The binder covers a patch of 4-hydroxybenzoyl-CoA thioesterase from Sutterellaceae where a helix and its preceding loop lie beside the exposed edge of a β-sheet. Such an edge offers backbone groups that can hydrogen-bond to a strand from another protein. The starting design, a 94-residue minibinder, lays a strand along this edge and rests its second helix against the target's helix.

Target sequence: MPTPISQEFIWSARVYFEDTDAGGVVYHASYLKFFERARTEFLRSLGWSQNALLEMKTCAFVVSDLSIQFKRPAKLDDELEIRSTLKSLRRASFVFDQRAYKGETLMTAAEVRVVCIDPLKGVPTAIPSPIFETIEKLLLVNPNATE

Starting binder: GDDDISSEEVKKALKKLKKIAKKLRKKGKKNFTLNLKGFTDEEAIDIAMAVGSKNPKEFEKGLKFLERLYKKVEKGEVSPSKLFFLLEAFEKNA

Backbone model:
């Protein structure tokens, strides 16, 4: 029963014109797009593509809490490394710690709580067991995963 | 509950949201903490445009999202609590 040692999921994005203002500085909203894509790819790497999540029909993941700190501006043509880790797990939600790096420089940091919502009723509902159990296993090897 | 919230209160909440968004944009605040409830990632992106974008077209898109949310609440398609939770999130950053 070996558990992966890697606690960080890494996804990279190149900054394009569409991500920047007229001066070539990355929009604040663009970091949220990069973080969302990284979370999407994280779930895909665990076996839950966007199509698989859509077919579930009993759980839609939405943002419940978002904390974001814009520390340094990234610019056009920068390559950003988005580093995502799991921080905590509850019955209906879990938390990402997400950081955008240019090389060794931290550009933006975010903490994102994602909640499973019943798409018909719009209320929180339990995370489906296969997803919950996978996240739980990953958190058991992460020494920073406390509530 | 939600059924007791008047149309006037919902309209007033929209006006407050837009006022705060303009204030935050003028302040040039770099650090934001948004405690969102029940918003998708796409919606969160639109909200961030309302509070943090220096691009006028993106700011306008953010404000248009706030208008669309208000209209859905007015039509009964979305709970008024979603709009008031967003107002709380904006007020914490003002």
């Amino acid at each position: 029963m070996p558990t992966p040692i890697s606690q960080e999921f890494i996804w990279s994005a190149r900054v394009y014109f569409e991500d920047t203002d007229a001066g070539g500085v990355v929009y604040h909203a663009s970091y949220l797009k990069f973080f969302e894509r990284a979370r999407t790819e994280f779930l895909r790497s665990l076996g839950w593509s966007q199509n698989a999540l859509l077919e579930m029909k009993t759980c839609a993941f939405v943002v419940s809490d978002l904390s974001i700190q814009f520390k340094r501006p990234a610019k056009l043509d920068d390559e950003l490394e988005i580093r995502s880790t799991l921080k905590s797990l509850r019955r209906a939600s879990f938390v990402f710690d997400q950081r955008a790096y240019k090389g060794e420089t931290l550009m933006t940091a975010a903490e994102v709580r994602v909640v499973c919502i019943d798409p018909l009723k719009g209320v929180p509902t339990a995370i489906p067991s296969p997803i919950f159990e996978t996240i739980e296993k990953l958190l058991l090897v992460n020494p920073n995963a406390t509530e | 509950g939600d059924d007791d919230i008047s149309s006037e209160e919902v309209k007033k909440a929209l006006k407050k949201l837009k006022k705060i968004a303009k204030k935050l944009r003028k302040k040039g605040k770099k650090n934001f903490t948004l405690n969102l409830k029940g918003f998708t990632d796409e919606e969160a992106i639109d909200i961030a445009m309302a509070v943090g974008s220096k691009n006028p077209k993106e700011f306008e898109k953010g404000l248009k999202f706030l208008e669309r949310l208000y209209k859905k609440v007015e039509k009964g398609e979305v709970s008024p609590s979603k709009l008031f939770f967003l107002l709380e999130a904006f007020e914490k950053n003002a």

All structures and binding outcomes described here are computational predictions, and none comes from an assay. Each trial makes one or more replacements in the parent, the best binder so far, and is compared with it.

Trial 1 makes the replacement Leu34→Gly in the binder's strand, where the leucine shares a backbone hydrogen bond with target Leu66. Bearing this replacement, the binder is predicted to bind less strongly, and the parent is kept. The variant cannot be placed reliably on the target, so its contacts are unknown. Glycine retains the backbone groups needed for pairing, but its flexibility and lack of a side chain probably destabilize the strand.

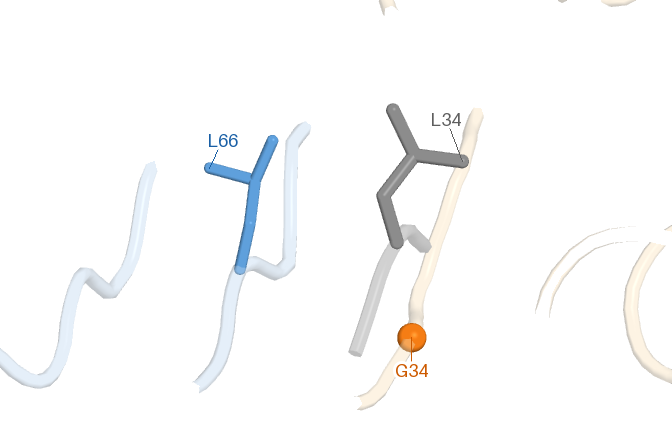
Leu34→Gly beside target Leu66, with the old side chain in gray, the new residue in orange and the target in blue. Dashes in these pictures mark polar contacts in a single prediction; the text follows the consensus of the predictions, so the two can differ.

Trial 2 combines Leu36→Arg, Asp41→Tyr and Ile45→Trp. In the strand, Leu36 touches target Val63 and pairs with the backbone of target Ser64. In the second helix, Asp41 forms a salt bridge with target Arg39 while lying against target Glu36, and Ile45 rests on target Leu32 and Lys33. Binding is predicted to be impaired, and the variant is dropped. No dependable arrangement emerges. The added charge or bulk may disturb packing, but the three effects cannot be separated.

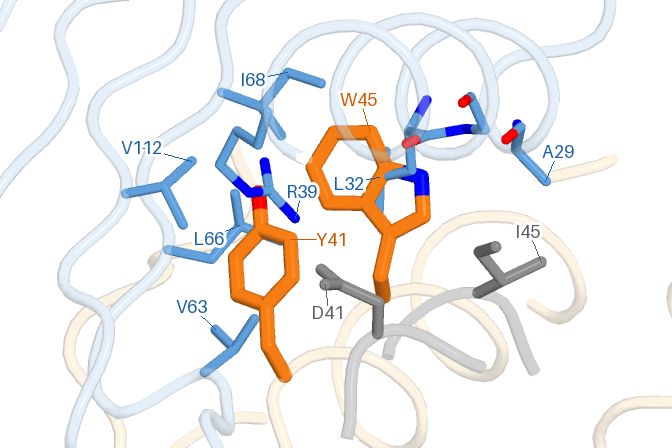
Asp41→Tyr and Ile45→Trp, superimposed on the parent's pose, near target Leu32, Lys33, Arg39 and Val63.

Trial 3 introduces Asn31→His, Leu36→His and Phe39→Met. Leu36 meets target Val63 and Ser64; in the flanking loops, Asn31 lies against target Gln69, and Phe39 grazes target Val62 and Val63. In this variant the binder's modelled hold on the target is weaker, so the parent stands. The new contacts are uncertain. A polar histidine may be a poor neighbor for the target's valine, although either loop replacement could also contribute.

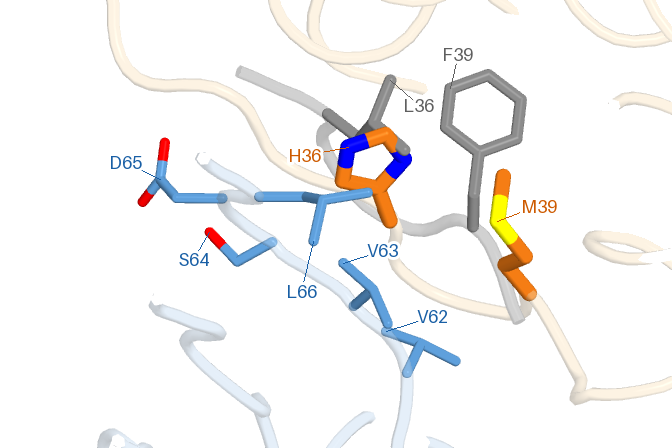
Leu36→His and Phe39→Met, superimposed on the parent's pose, along target Val62 to Leu66.

Trial 4 joins Leu36→Val with Ala48→Gly and Glu58→Arg. Leu36 adjoins target Val63, Ala48 in the second helix sits against target Ala29 and Leu32, and Glu58 in the third helix touches target Tyr27. In silico, the combination should lower affinity, and it is discarded. The model settles on no clear binding mode. Two replacements remove nonpolar surface and the third reverses a charge, any of which might be costly.

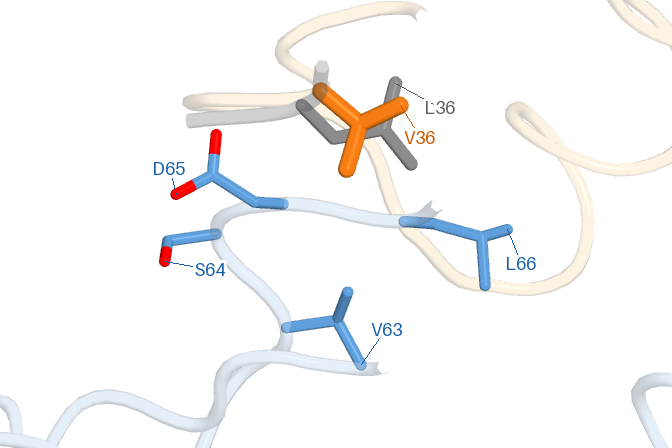
Leu36→Val beside target Val63, Ser64, Asp65 and Leu66.

Trial 5 tests Leu36→Tyr alone, changing the side chain that meets target Val63. The replacement is expected to leave the binder less able to bind, and leucine stays. With no trustworthy placement to inspect, one can only infer that a rigid ring tipped by a hydroxyl fits here less well than leucine does.

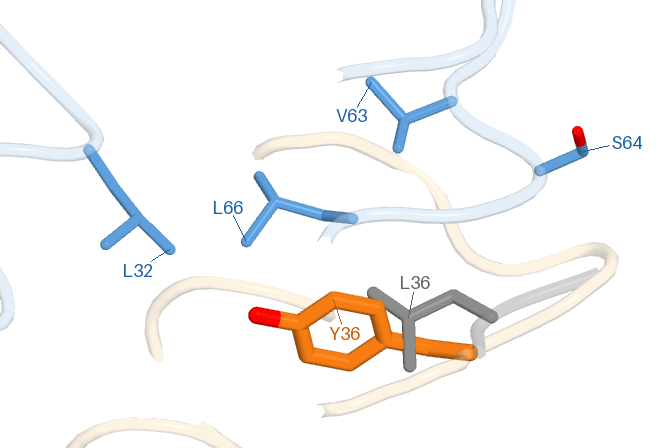
Leu36→Tyr with target Leu32, Val63, Ser64 and Leu66.

Trial 6 makes Leu34→Ala at the strand position paired with target Leu66. Predicted affinity is diminished relative to the parent, which is retained. The variant's position on the target is unresolved. Alanine is less flexible than glycine, yet both lose ground, suggesting that the leucine side chain itself matters, perhaps by supporting the binder's fold.

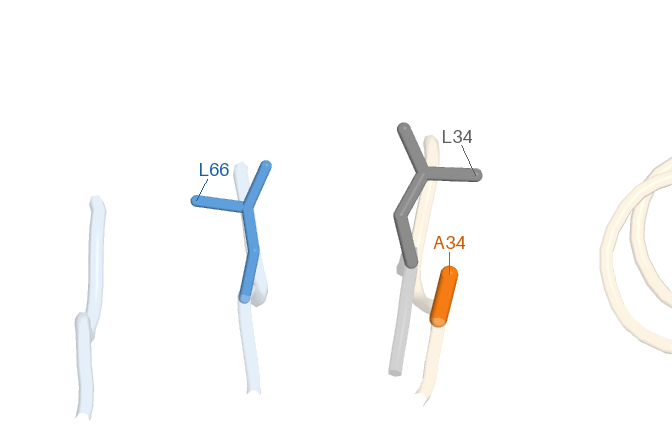
Leu34→Ala opposite target Leu66.

Trial 7 combines Leu34→Tyr, Asp41→Glu and Ser53→Glu. Leu34 pairs with target Leu66, Asp41 lies by target Glu36 and Arg39, and the loop residue Ser53 just brushes target Tyr27. Bearing these replacements, the binder is predicted to bind less strongly, and none is kept. Its contacts cannot be assigned. The loss of Leu34 may again be responsible, or the acidic side chains may be poorly placed.

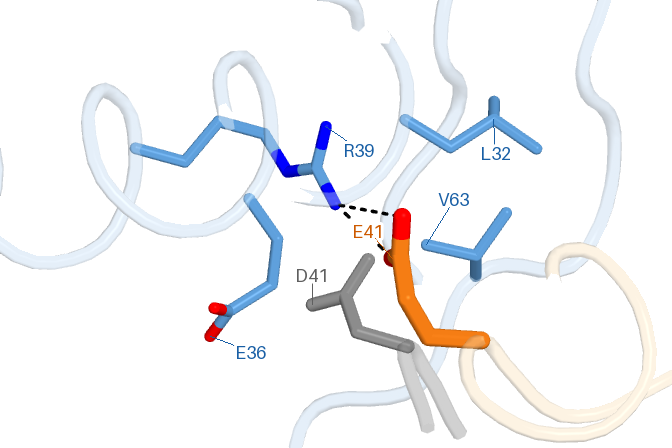
Asp41→Glu among target Leu32, Glu36, Arg39 and Val63.

Trial 8 makes Leu36→Phe, next to target Val63 and Ser64. In terms of computed binding, the variant is impaired, and the parent remains. Although no reliable complex is obtained, the comparison with tyrosine is useful. Phenylalanine lacks the hydroxyl, so polarity alone is unlikely to explain the losses at this position.

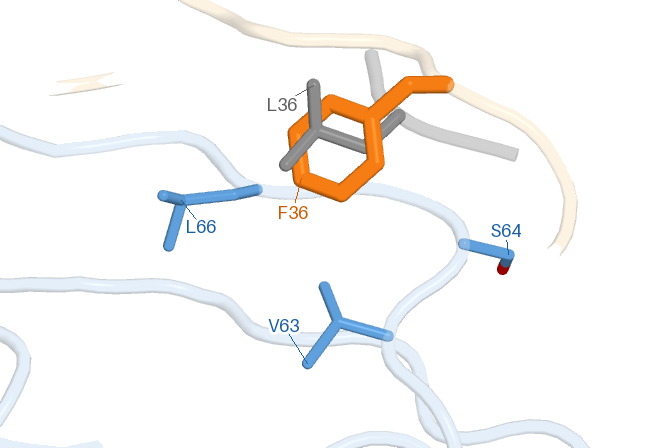
Leu36→Phe near target Val63, Ser64 and Leu66.

Trial 9 makes Leu36→Trp at the same contact with target Val63. The binder's predicted hold is weaker, and the replacement is rejected. Its bound geometry is again uncertain. Tyrosine, phenylalanine and tryptophan each fall short when tested alone, which suggests that the site depends on shape as well as hydrophobicity.

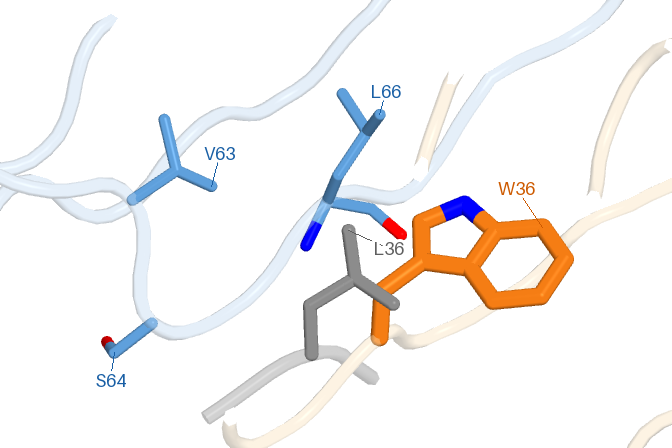
Leu36→Trp near target Val63, Ser64 and Leu66.

Trial 10 makes Asn31→Leu in the loop before the binder's strand, where asparagine touches target Gln69. In silico, this should lower affinity, so the starting design remains the parent. There are no dependable contacts to explain the result. A nonpolar side chain may be ill suited to a loop that lies beside a polar glutamine.

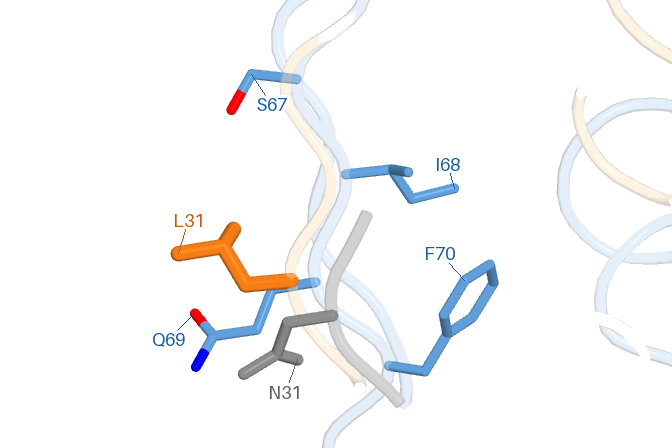
Asn31→Leu beside target Ser67, Ile68, Gln69 and Phe70.

Trial 11 makes Ala48→Val, where the binder's second helix meets target Ala29 and Leu32. The replacement is expected to leave the binder far better able to bind, and the variant becomes the parent. Val48 presses against target Leu32, and contacts change elsewhere too. Binder Lys37 now touches target Ser64 and forms a salt bridge with target Asp65. Binder Asp41 leaves the like-charged target Glu36, gives up its salt bridge with target Arg39, and hydrogen-bonds to the backbone of target Val63. Valine's extra methyl groups probably fill a hydrophobic space and adjust how the whole binder sits.

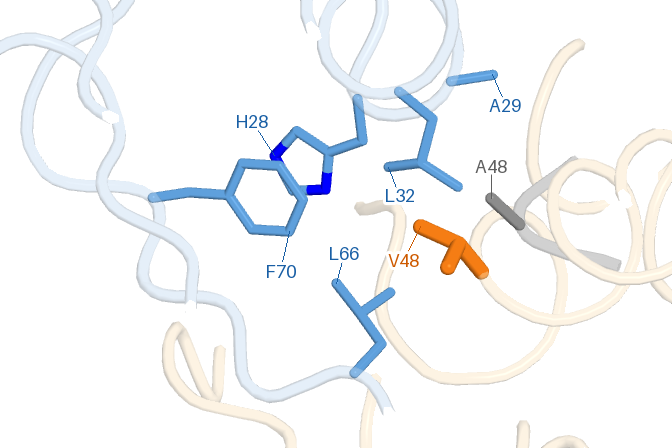
Ala48→Val among target His28, Ala29, Leu32, Leu66 and Phe70.

Trial 12 makes Phe32→Glu in the new parent's strand. Phe32 pairs with the backbone of target Ile68 and lies against both that residue and target Phe70. Predicted affinity is greatly diminished, and phenylalanine is kept. The variant has no well-defined place on the target. Glutamate probably sacrifices aromatic packing while bringing a charge, which is costly to remove from water, onto a nonpolar surface.

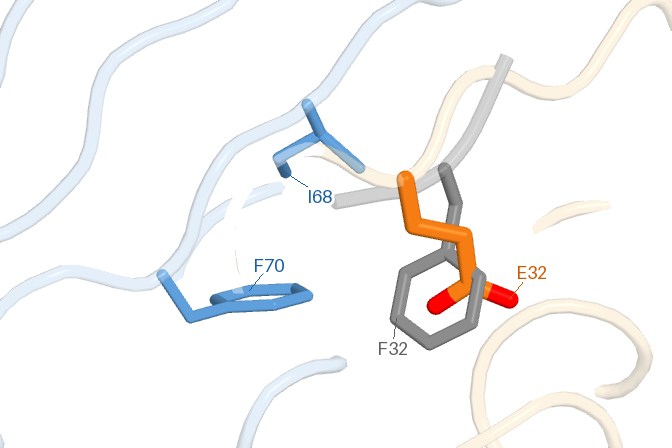
Phe32→Glu, superimposed on the parent's pose, with target Ile68 and Phe70.

Trial 13 combines Lys30→Ile, Lys37→Leu and Asn55→Met. The loop residue Lys30 makes a backbone hydrogen bond with target Phe70. In the strand, Lys37 pairs with target Ser64 and forms the salt bridge to target Asp65. Asn55, in a later loop, hydrogen-bonds to target Asp21 and touches target Tyr27. Bearing these replacements, the binder is predicted to bind far less strongly, and the set is dropped. Ile30 preserves its backbone bond. Leu37 still touches target Ser64 but loses its hydrogen bond and salt bridge, while Met55 lies against target Asp21, Val25 and Tyr27 without hydrogen bonding. Binder Asp41 also loses its packing against target Val63. The added nonpolar surface apparently fails to repay the lost polar interactions, though no single replacement can be blamed.

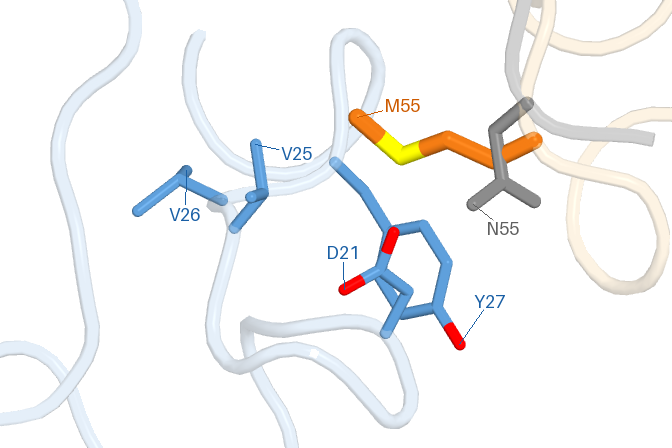
Asn55→Met beside target Asp21, Val25, Val26 and Tyr27.

Trial 14 makes Asp41→Asn in the second helix. In the parent, the aspartate touches target Val62 and Val63 and hydrogen-bonds to the latter's backbone. Binding is predicted to be improved, and Asn41 is carried forward with Val48. The asparagine hydrogen-bonds to target Arg39 and stays against target Val63, although binder Phe32 loses its packing with target Ile68. A neutral amide of similar size plausibly preserves hydrogen bonding while avoiding repulsion from target Glu36.

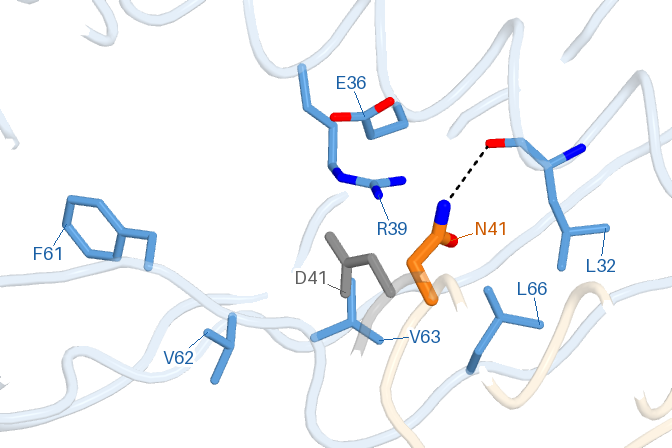
Asp41→Asn with target Glu36, Arg39, Val62 and Val63.

Trial 15 introduces Asn31→Glu, Met49→Lys and Asn55→Asp. In this parent, Asn31 touches target Lys71 and hydrogen-bonds to its backbone, Met49 in the second helix rests on target Ala29, and Asn55 both touches and hydrogen-bonds to target Tyr27. The binder's modelled hold is stronger, and all three replacements are kept. Glu31 remains against target Lys71 without the hydrogen bond, while Lys49 and Asp55 preserve their predecessors' contacts. These contacts do not explain the gain. Attraction between Glu31 and the target's lysine might help, but the trial does not isolate it.

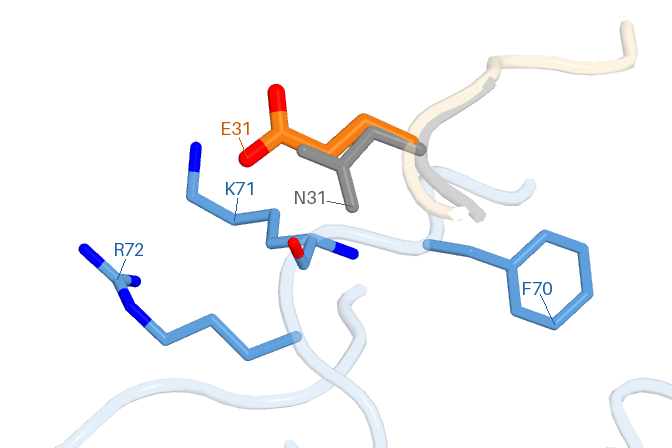
Asn31→Glu beside target Phe70, Lys71 and Arg72.

The best design thus carries Asn31→Glu, Asp41→Asn, Ala48→Val, Met49→Lys and Asn55→Asp, and is predicted to bind far better than the starting design.

Final binder: GDDDISSEEVKKALKKLKKIAKKLRKKGKKEFTLNLKGFTNEEAIDIVKAVGSKDPKEFEKGLKFLERLYKKVEKGEVSPSKLFFLLEAFEKNA

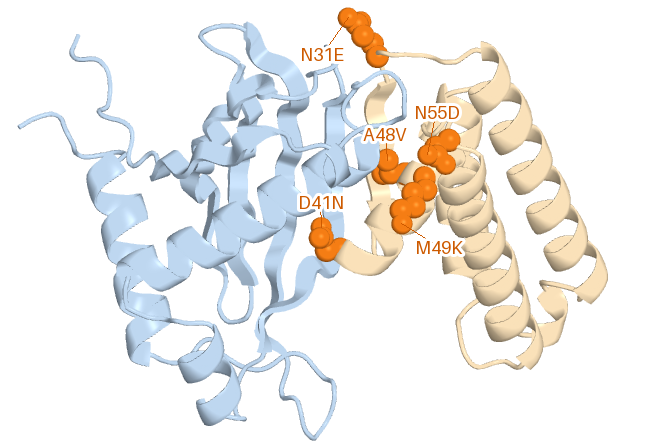
The final complex, with the target in pale blue, the binder in pale orange and the side chains that differ from the start as orange spheres.

The final interface is modelled with confidence, and its strand pairing is offset by two residues from the starting arrangement. Binder Phe32, Leu34 and Leu36 now pair with target Phe70, Ile68 and Leu66, respectively, while binder Gly38 and Phe39 bond to the backbone of target Ser64. This shift cannot be traced to a particular replacement.

For this target, the predictions favor a strand along the sheet edge, with aromatic phenylalanine at binder position 32 and aliphatic leucines at 34 and 36. Beside it they favor a helix with compact hydrophobic side chains: Ile45 against target Leu32 and Lys33, and especially Val48 among target His28, Ala29, Leu32 and Phe70. Polar residues suit the margins, most clearly a neutral amide at binder position 41; Glu31, Lys49 and Asp55 are supported only as a group. The predictions argue against a negative charge at binder position 32, very small residues at 34, aromatic rings at 36, leucine at 31, and making positions 30, 37 and 55 hydrophobic together.